# Substitutions in a minibinder against aspartate 1-decarboxylase 1

Target, aspartate 1-decarboxylase 1: MRKLVAGKLHGIHVTEANLNYHGSITLDPDHCEAAGILPMEFVEIWNKNSGARISTYVILGERGSRCCILNGAAARTCQPDDPIIVCNSIYLDEAHITSLKPRIVTFDQDNHILDRLSYSVDIDTDGRYSFAILDEADEPLVIPALVSGA

Starting binder, a helical design of 90 residues: GAERERAIRRAQYRLRKLLIAAKRAGEPPSEEAKALFREILRRLPPEEAGRFADFSDENFIEVVRELGPFLARRQGVAAGESIFEAIRRQ

Predicted complex (target, then binder):
Amino acid sequence: MRKLVAGKLHGIHVTEANLNYHGSITLDPDHCEAAGILPMEFVEIWNKNSGARISTYVILGERGSRCCILNGAAARTCQPDDPIIVCNSIYLDEAHITSLKPRIVTFDQDNHILDRLSYSVDIDTDGRYSFAILDEADEPLVIPALVSGA
Amino acid sequence: GAERERAIRRAQYRLRKLLIAAKRAGEPPSEEAKALFREILRRLPPEEAGRFADFSDENFIEVVRELGPFLARRQGVAAGESIFEAIRRQ
């Protein structure tokens, strides 16, 4: 079993840091659904400003609020307006890496969704991994090099 | 412009998948793979495409190997730029 990225909120901005609550991250259900993040799921959080890396679980805020609230001890690592990365994981046998297609969502300063993307992993003829970034229509935006071993 | 580059990326991605599938099946590259290769060349500036245009069944894979790095150079990310910023500027 391998721990693999399943979904990612890339560059979502902290809207509130609240030391007086139980440790968690409160997210907009619309954002969770876009990236395939479930409530009560543990996520890893990387703060692009401070470099801090923490893990906590997801609770749901108000739909449409675009909230991203760090609660409890997690709030010590973040300030409002910090851009963060929120990433959930899945445990899979490595044979399933090519079917995983993690969903990646990017954000503007006000937490409106900018991009809805996916990673696509392939194995070339030499047994090497490569990846592409696809849009919502599965059109390639970033592609692997042409393979030499065909 | 942007439509041409998208068409090149689409053809390149499809070509790659066909070459992988043919290799796994123990088969030579398909006529569809060669058609996609020609489609890529047709969309390149003539001065850039000429060096790849002369191929046969025997040397097709070698010419594909030469095209790969050339297309990668056209599709590079600028220094200091994230991959998501590069996607958005296209």
């Amino acid at each position: 079993m391998r721990k693999l990225v399943a979904g990612k909120l890339h560059g979502i901005h902290v809207t509130e840091a609240n030391l007086n609550y139980h440790g968690s991250i409160t997210l907009d259900p619309d954002h969770c659904e876009a990236a395939g993040i479930l409530p009560m799921e543990f996520v890893e959080i990387w703060n692009k400003n401070s470099g801090a890396r923490i893990s906590t679980y997801v609770i749901l805020g108000e739909r449409g609020s675009r909230c991203c609230i760090l609660n409890g001890a997690a709030a010590r690592t973040c300030q409002p307006d910090d851009p963060i990365i929120v990433c959930n994981s899945i445990y899979l046998d490595e044979a399933h890496i090519t079917s995983l297609k993690p969903r990646i969502v990017t954000f503007d300063q006000d937490n409106h969704i900018l991009d809805r993307l996916s990673y696509s992993v392939d194995i070339d003829t030499d047994g090497r991994y490569s990846f592409a970034i696809l849009d919502e229509a599965d059109e390639p935006l970033v592609i692997p090099a042409l393979v030499s071993g065909a | 412009g942007a439509e041409r580059e998208r068409a090149i990326r689409r053809a390149q991605y499809r070509l790659r998948k066909l070459l992988i599938a043919a290799k796994r099946a123990g088969e030579p590259p398909s006529e569809e793979a060669k058609a996609l290769f020609r489609e890529i060349l047709r969309r390149l500036p003539p001065e850039e495409a000429g060096r790849f245009a002369d191929f046969s069944d025997e040397n097709f894979i070698e010419v594909v190997r030469e095209l790969g790095p050339f297309l990668a150079r056209r599709q590079g990310v600028a220094a200091g730029e994230s991959i998501f910023e590069a996607i958005r500027r296209q």

The site combines a surface of target strands, including His10, Ile104, Thr106 and much of Leu114 to Leu134, with a largely hydrophobic loop running from Glu139 toward the C-terminus. In the starting binder, helix 1 lies along this loop and reaches the target's acidic Asp122 and Asp124. Helix 4 meets the loop near target Leu146, and helix 5 rests on the strands.

All structures and binding outcomes described here are computed, not measured. Each mutant is compared with its parent, the best design up to that point.

## 1. L67W

Leu67, in binder helix 4, rests against target Leu146. The L67W variant shows poorer predicted binding and is set aside. It has no reliably modelled pose, so its contacts are unknown, but tryptophan may be too bulky for the space around Leu146.

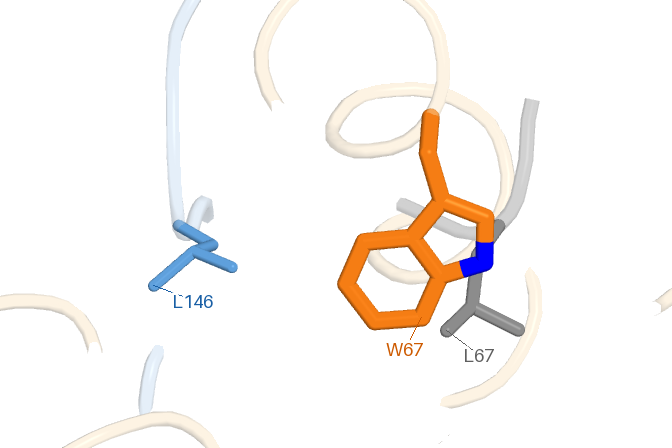
L67W beside target Leu146, with the old side chain in gray, the new one in orange and the target in blue. Dashes in these pictures mark polar contacts in a single prediction; the text counts only contacts that most of the models share.

## 2. Q12N and R88F

Gln12 in binder helix 1 touches target Ile143 and Leu146, while Arg88 in helix 5 forms a salt bridge with target Asp115. In the Q12N/R88F variant, the bond with the target is predicted to be weaker than in the parent, which stays.

The mutant cannot be placed on the target with confidence. Asparagine has less reach than glutamine, and phenylalanine cannot form a salt bridge, so either could be responsible.

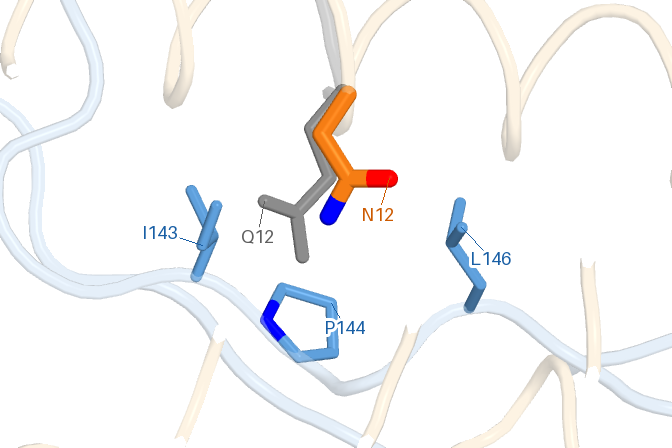
Q12N laid onto the parent's pose, with target Ile143, Pro144 and Leu146.

## 3. Q12E and R16F

In helix 1, Gln12 contacts target Ile143 and Leu146. Binder Arg16 pairs with target Asp122, hydrogen-bonds to Ser130 and the Ala145 backbone, and lies against Pro144 and Val147. As far as binding the target goes, Q12E with R16F is predicted to be beneficial, and both are carried forward.

Glu12 keeps the glutamine's neighbors. Phe16 gives up the polar bonds and lies against target Asp122, Asp124, Pro144 and Leu146. Binder Arg9 and Ile20 gain packing, while Ile83 loses target Ile133. A ring fitted between strand and loop may be worth more than an exposed salt bridge, although neither substitution is tested alone.

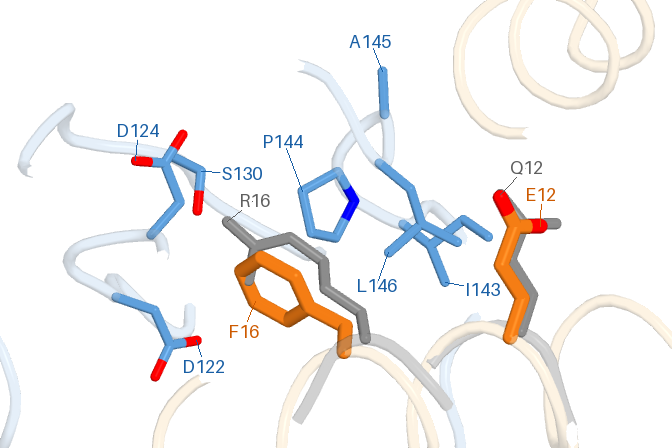
R16F and Q12E with target Asp122, Asp124, Ser130 and Ile143 to Leu146.

## 4. L67I and I83T

In this parent, Leu67 has no stable target contact, and Ile83, in the loop before helix 5, touches target Val142. The L67I/I83T variant shows better predicted binding and becomes the parent.

Ile67 likewise makes no lasting contact, Thr83 only grazes target Ile133, and binder Val77 now meets target Val142. A smaller, more polar residue may let the binder loop settle differently, but the gain cannot be assigned to either substitution.

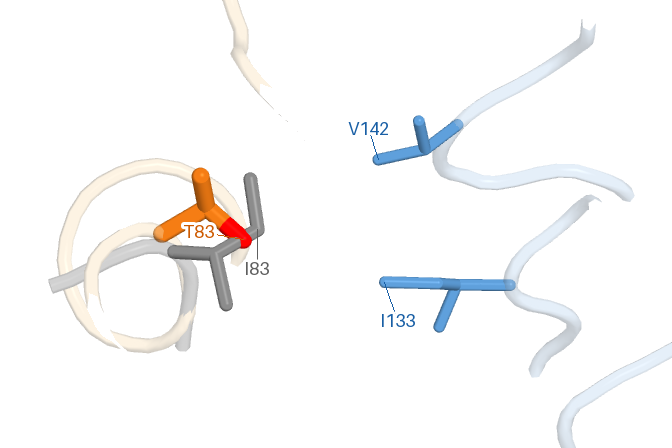
I83T with target Ile133 and Val142.

## 5. I20V

Ile20 of helix 1 lies against target Asp122 and Asp124. In the I20V variant, the modelled bond with the target is weaker than in the parent, so isoleucine stays.

Val20 reaches Asp124 but not Asp122, and binder Val77 loses target Val142. Valine is one carbon smaller and probably covers this strand less fully.

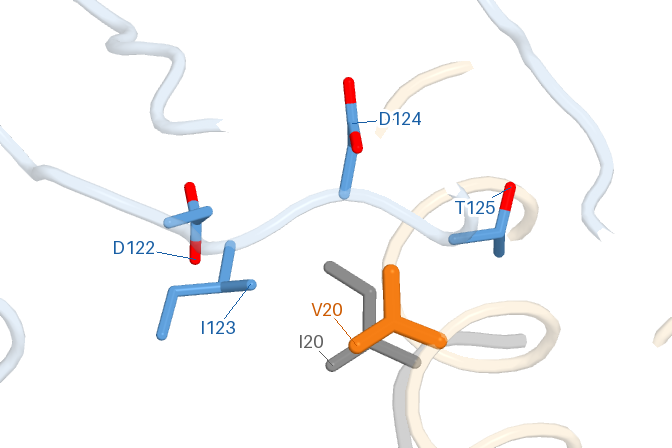
I20V beside target Asp122, Ile123, Asp124 and Thr125.

## 6. E81L and Q90R

Glu81, in a binder loop, touches target His10, and the C-terminal Gln90 just brushes target Leu141. For binding the target, E81L with Q90R is predicted to be strongly beneficial. Both pass into the parent.

Leu81 has no persistent contact, whereas Arg90 rests on Leu141 and hydrogen-bonds to its backbone. Binder Tyr13 and Gln75 lose hydrogen bonds, and Val77 leaves target Val142. The long arginine plausibly fastens the binder's end to the target loop, though removing a negative charge near an acidic site could also help.

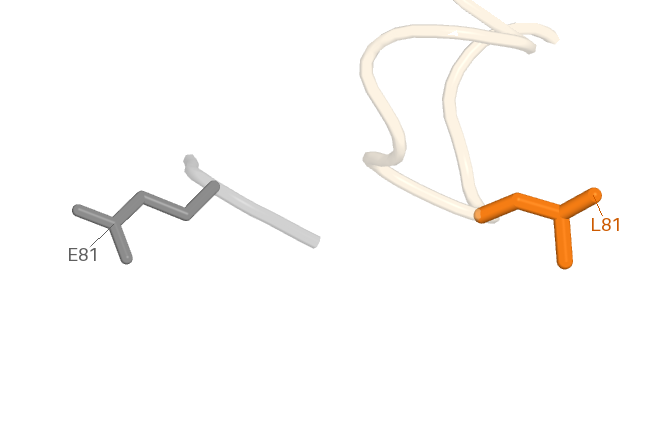
E81L, with the old binder laid onto the new pose and no target residue near enough to draw.

## 7. R90A

Binder Arg90 holds target Leu141 through packing and a backbone hydrogen bond. The R90A variant shows much poorer predicted binding and is dropped.

Ala90 makes no stable contact, and the pose shifts. Binder Gln75 regains its hydrogen bond to the target Ile143 backbone, but binder Phe84 comes away from target His10, Ile104 and Thr106. This single substitution suggests that Arg90 helps keep helix 5 seated on the strands.

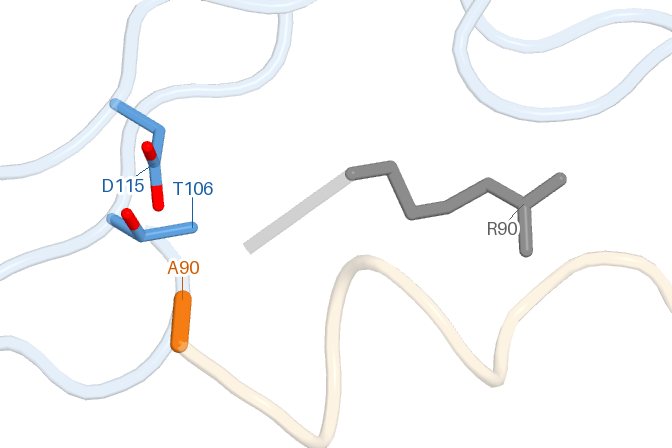
R90A, with the old binder laid onto the new pose and target Thr106 and Asp115 drawn.

## 8. F84Y and R88K

In helix 5, Phe84 sits on target His10, Ile104, Thr106 and Leu117. Binder Arg88 lies against target Leu114 and forms a salt bridge with Asp115. In the F84Y/R88K variant, the computed bond with the target is far weaker than in the parent, and neither substitution is kept.

No dependable pose emerges. Both changes look conservative, but tyrosine's hydroxyl may be costly to bury, and lysine lacks arginine's broad, flat charged group.

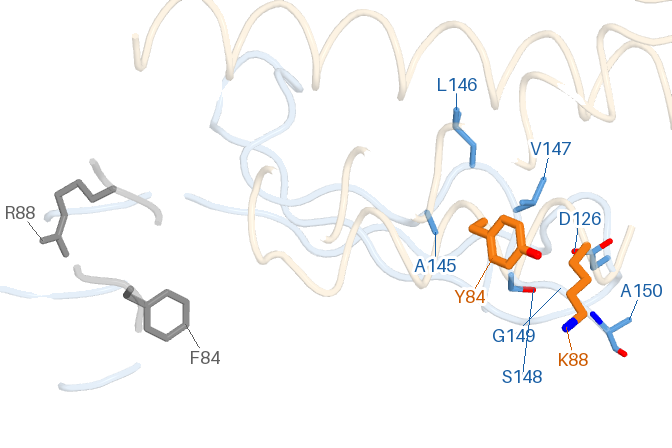
F84Y and R88K laid onto the parent's pose, with target Asp126 and Ala145 to Ala150.

## 9. E12W and I87F

Glu12 in helix 1 contacts target Ile143 and Leu146, and Ile87 in helix 5 contacts target Leu141 and Val142. As far as predicted binding goes, E12W with I87F is highly detrimental, and the parent stands.

Trp12 keeps those neighbors and adds a hydrogen bond to the target Pro144 backbone, while Phe87 touches target Leu117 and Leu141. Binder Gln75 gains target Val142, but Arg9 loses target Leu141 and Tyr13 loses target Ala132 and Ile143. The larger rings may make their own contacts at the expense of helix 1's fit.

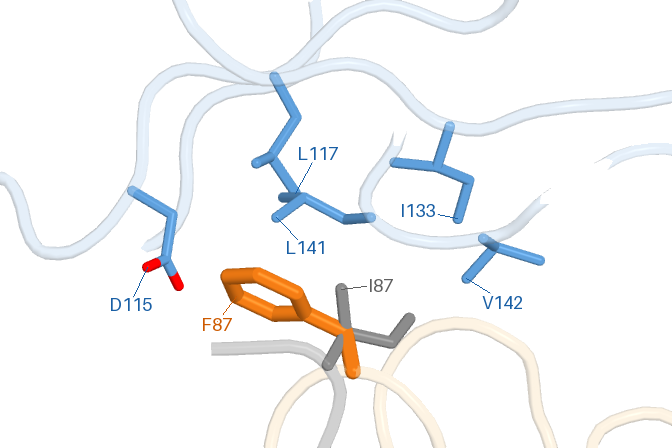
I87F among target Asp115, Leu117, Ile133, Leu141 and Val142.

## 10. L15F

Leu15 of helix 1 presses against target Leu146. The L15F variant shows far poorer computed binding, so leucine is retained. The mutant's placement is too uncertain to read contacts from. Binder residues 12, 16 and 64 also gather around Leu146, probably leaving little room for a rigid ring.

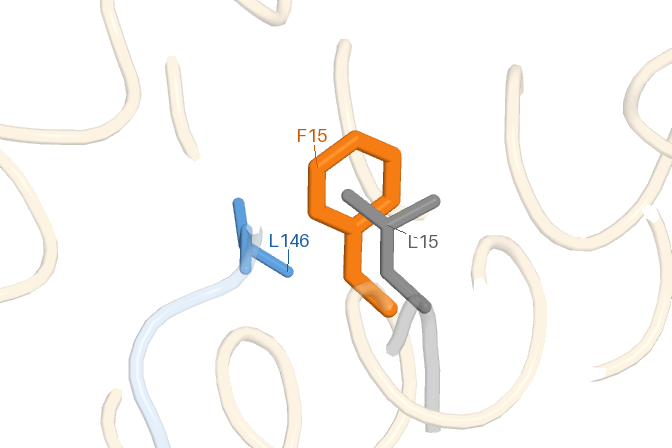
L15F laid onto the parent's pose, beside target Leu146.

## 11. I61M

Ile61, in helix 4, has no consistent contact with the target. In the I61M variant, the bond with the target is predicted to be stronger than in the parent, and Met61 is carried forward.

Methionine makes no steady contact either, and binder Ala72 loses target Ala145. The contacts do not explain the gain, which might arise from packing within the binder.

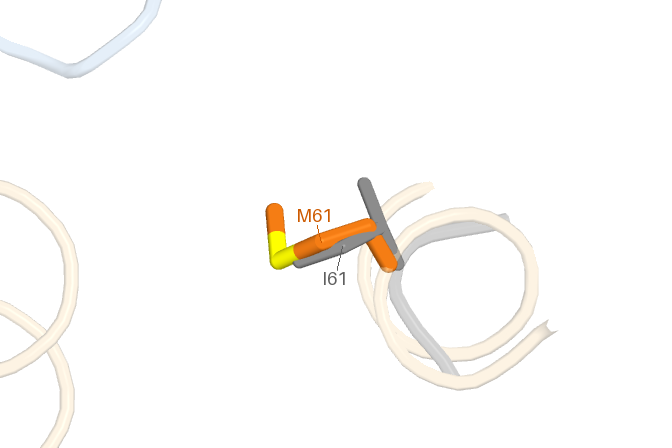
I61M, with no target residue close enough to be shown.

## 12. I20N and F84Y

Binder Ile20 covers target Asp122 and Asp124, and binder Phe84 occupies the patch of target His10, Ile104, Thr106 and Leu117. For target binding, I20N with F84Y is computed to be severely detrimental, and both are discarded.

In a shifted pose, Asn20 touches Asp124 and hydrogen-bonds to the backbone of target Ile123 and Thr125. Tyr84 has no lasting contact, and binder Ile87 and Arg88 lose packing too. Both mutants carrying F84Y fare badly, which casts suspicion on the hydroxyl, although neither isolates it.

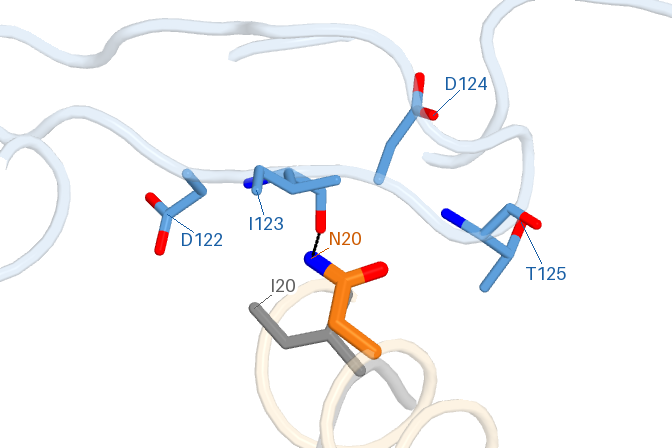
I20N with target Asp122, Ile123, Asp124 and Thr125.

## 13. I87V and R88K

In the parent's helix 5, Ile87 touches target Ile133 and Leu141, while Arg88 lies on target Leu114 and pairs with Asp115. The I87V/R88K variant shows much poorer modelled binding and is not kept.

Val87 retains only Ile133. Lys88 loses the salt bridge and sits near the like-charged target Lys48, and binder Phe84 leaves target Ile104, Thr106 and Leu117. Reduced packing and charge repulsion may both loosen helix 5.

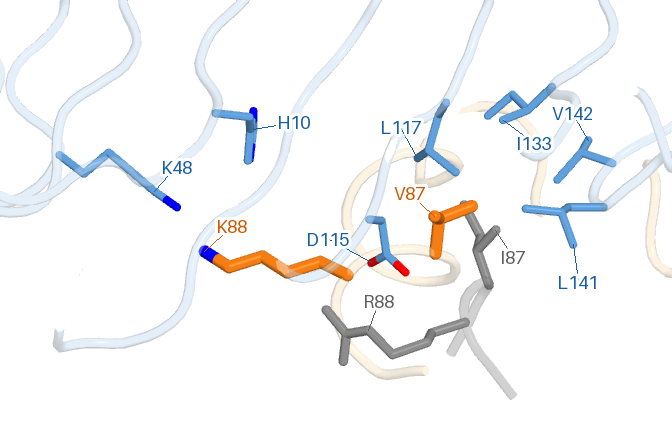
I87V and R88K with target His10, Lys48, Asp115, Leu117, Ile133, Leu141 and Val142.

## 14. R24E and V64F

Arg24 in helix 1 makes only glancing contact with target Ile123, and Val64 in helix 4 rests on target Leu146. In the R24E/V64F variant, the predicted bond with the target is far weaker than in the parent, which remains in place.

With no trustworthy pose, the cause is open. Phenylalanine may crowd Leu146, or glutamate may be repelled by the target's nearby aspartates.

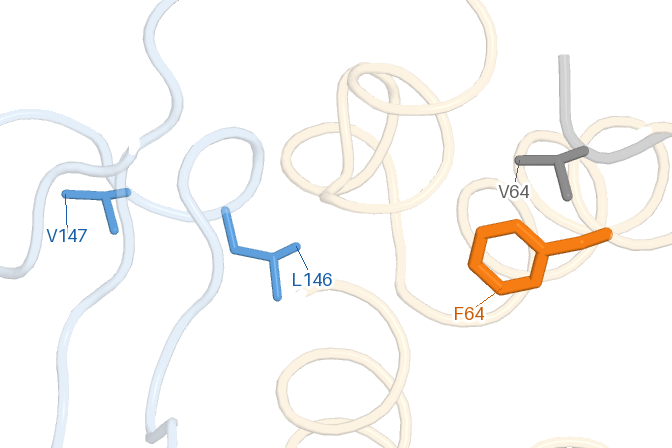
V64F beside target Leu146 and Val147.

## 15. K17I and R65H

Lys17 in helix 1 forms a salt bridge with target Asp122. Arg65 in helix 4 forms another with target Asp126 and touches Val147. As far as binding goes, K17I with R65H is predicted to be very detrimental, and the pair is rejected.

The complex cannot be modelled with confidence. Isoleucine is uncharged and histidine mostly so at neutral pH, so lost attraction to the aspartates is a likely cause.

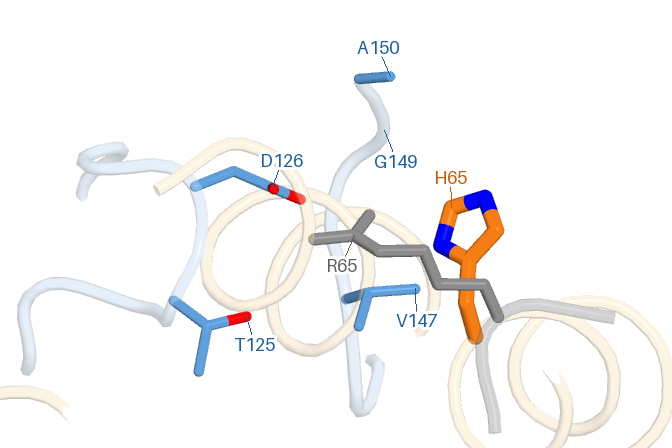
R65H laid onto the parent's pose, with target Thr125, Asp126, Val147, Gly149 and Ala150.

## 16. F84H

Phe84 of helix 5 lies across target His10, Ile104, Thr106 and Leu117. The F84H variant shows far poorer predicted binding, and phenylalanine stays.

His84 merely skims His10. Binder Ile87 loses target Leu141, and Arg88 loses its packing against target Leu114 and Asp115. New contacts do not compensate, although binder Arg90 pairs with Asp115 and Thr83 meets target Ile133. The patch appears to prefer a nonpolar ring, which also fits the tyrosine mutants.

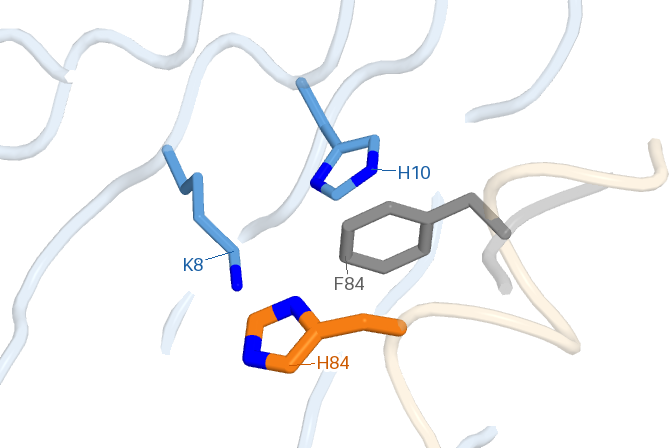
F84H, with the old binder laid onto the new pose and target Lys8 and His10 drawn.

## The resulting design

The best design carries Q12E, R16F, I61M, L67I, E81L, I83T and Q90R. Its interface is modelled with confidence, and it is predicted to bind far better than the starting binder.

Final sequence: GAERERAIRRAEYRLFKLLIAAKRAGEPPSEEAKALFREILRRLPPEEAGRFADFSDENFMEVVREIGPFLARRQGVAAGLSTFEAIRRR

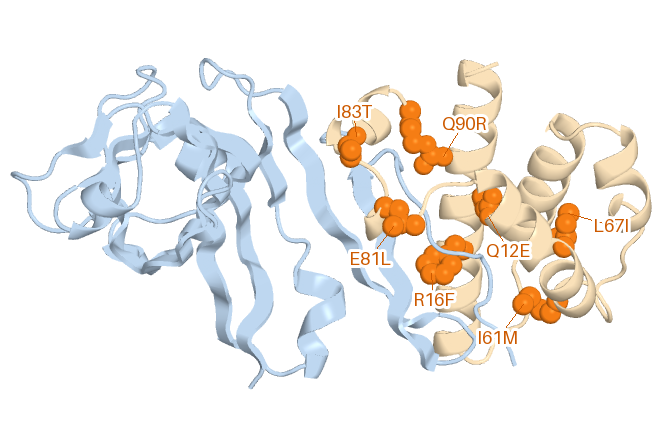
The whole final complex, with the target in pale blue, the binder in pale orange and side chains that differ from the start as orange spheres.

## What the target wants from a binder

On the target's strands, the predictions favor a firmly seated helix 5. That means a nonpolar aromatic ring at binder position 84 and an arginine at 90 that reaches the target Leu141 backbone, each supported by a single substitution. Paired substitutions also argue for isoleucine at 87 and for arginine at 88, opposite target Asp115.

Along the target loop, binder Arg9 and Tyr13 cover Pro140 and Ile143, while binder Glu12, Leu15, Phe16 and Val64 surround target Leu146. A ring suits position 16, but the predictions favor aliphatic side chains at 15, 64 and 67, and isoleucine over valine at 20. Binder Arg10, Lys17 and Arg65 supply positive partners for target Glu139, Asp122 and Asp126, respectively.

The changes to avoid, by these predictions, are further bulk around target Leu146, polar rings at binder position 84, cutting back Arg90, and removing positive charges that face the target's aspartates.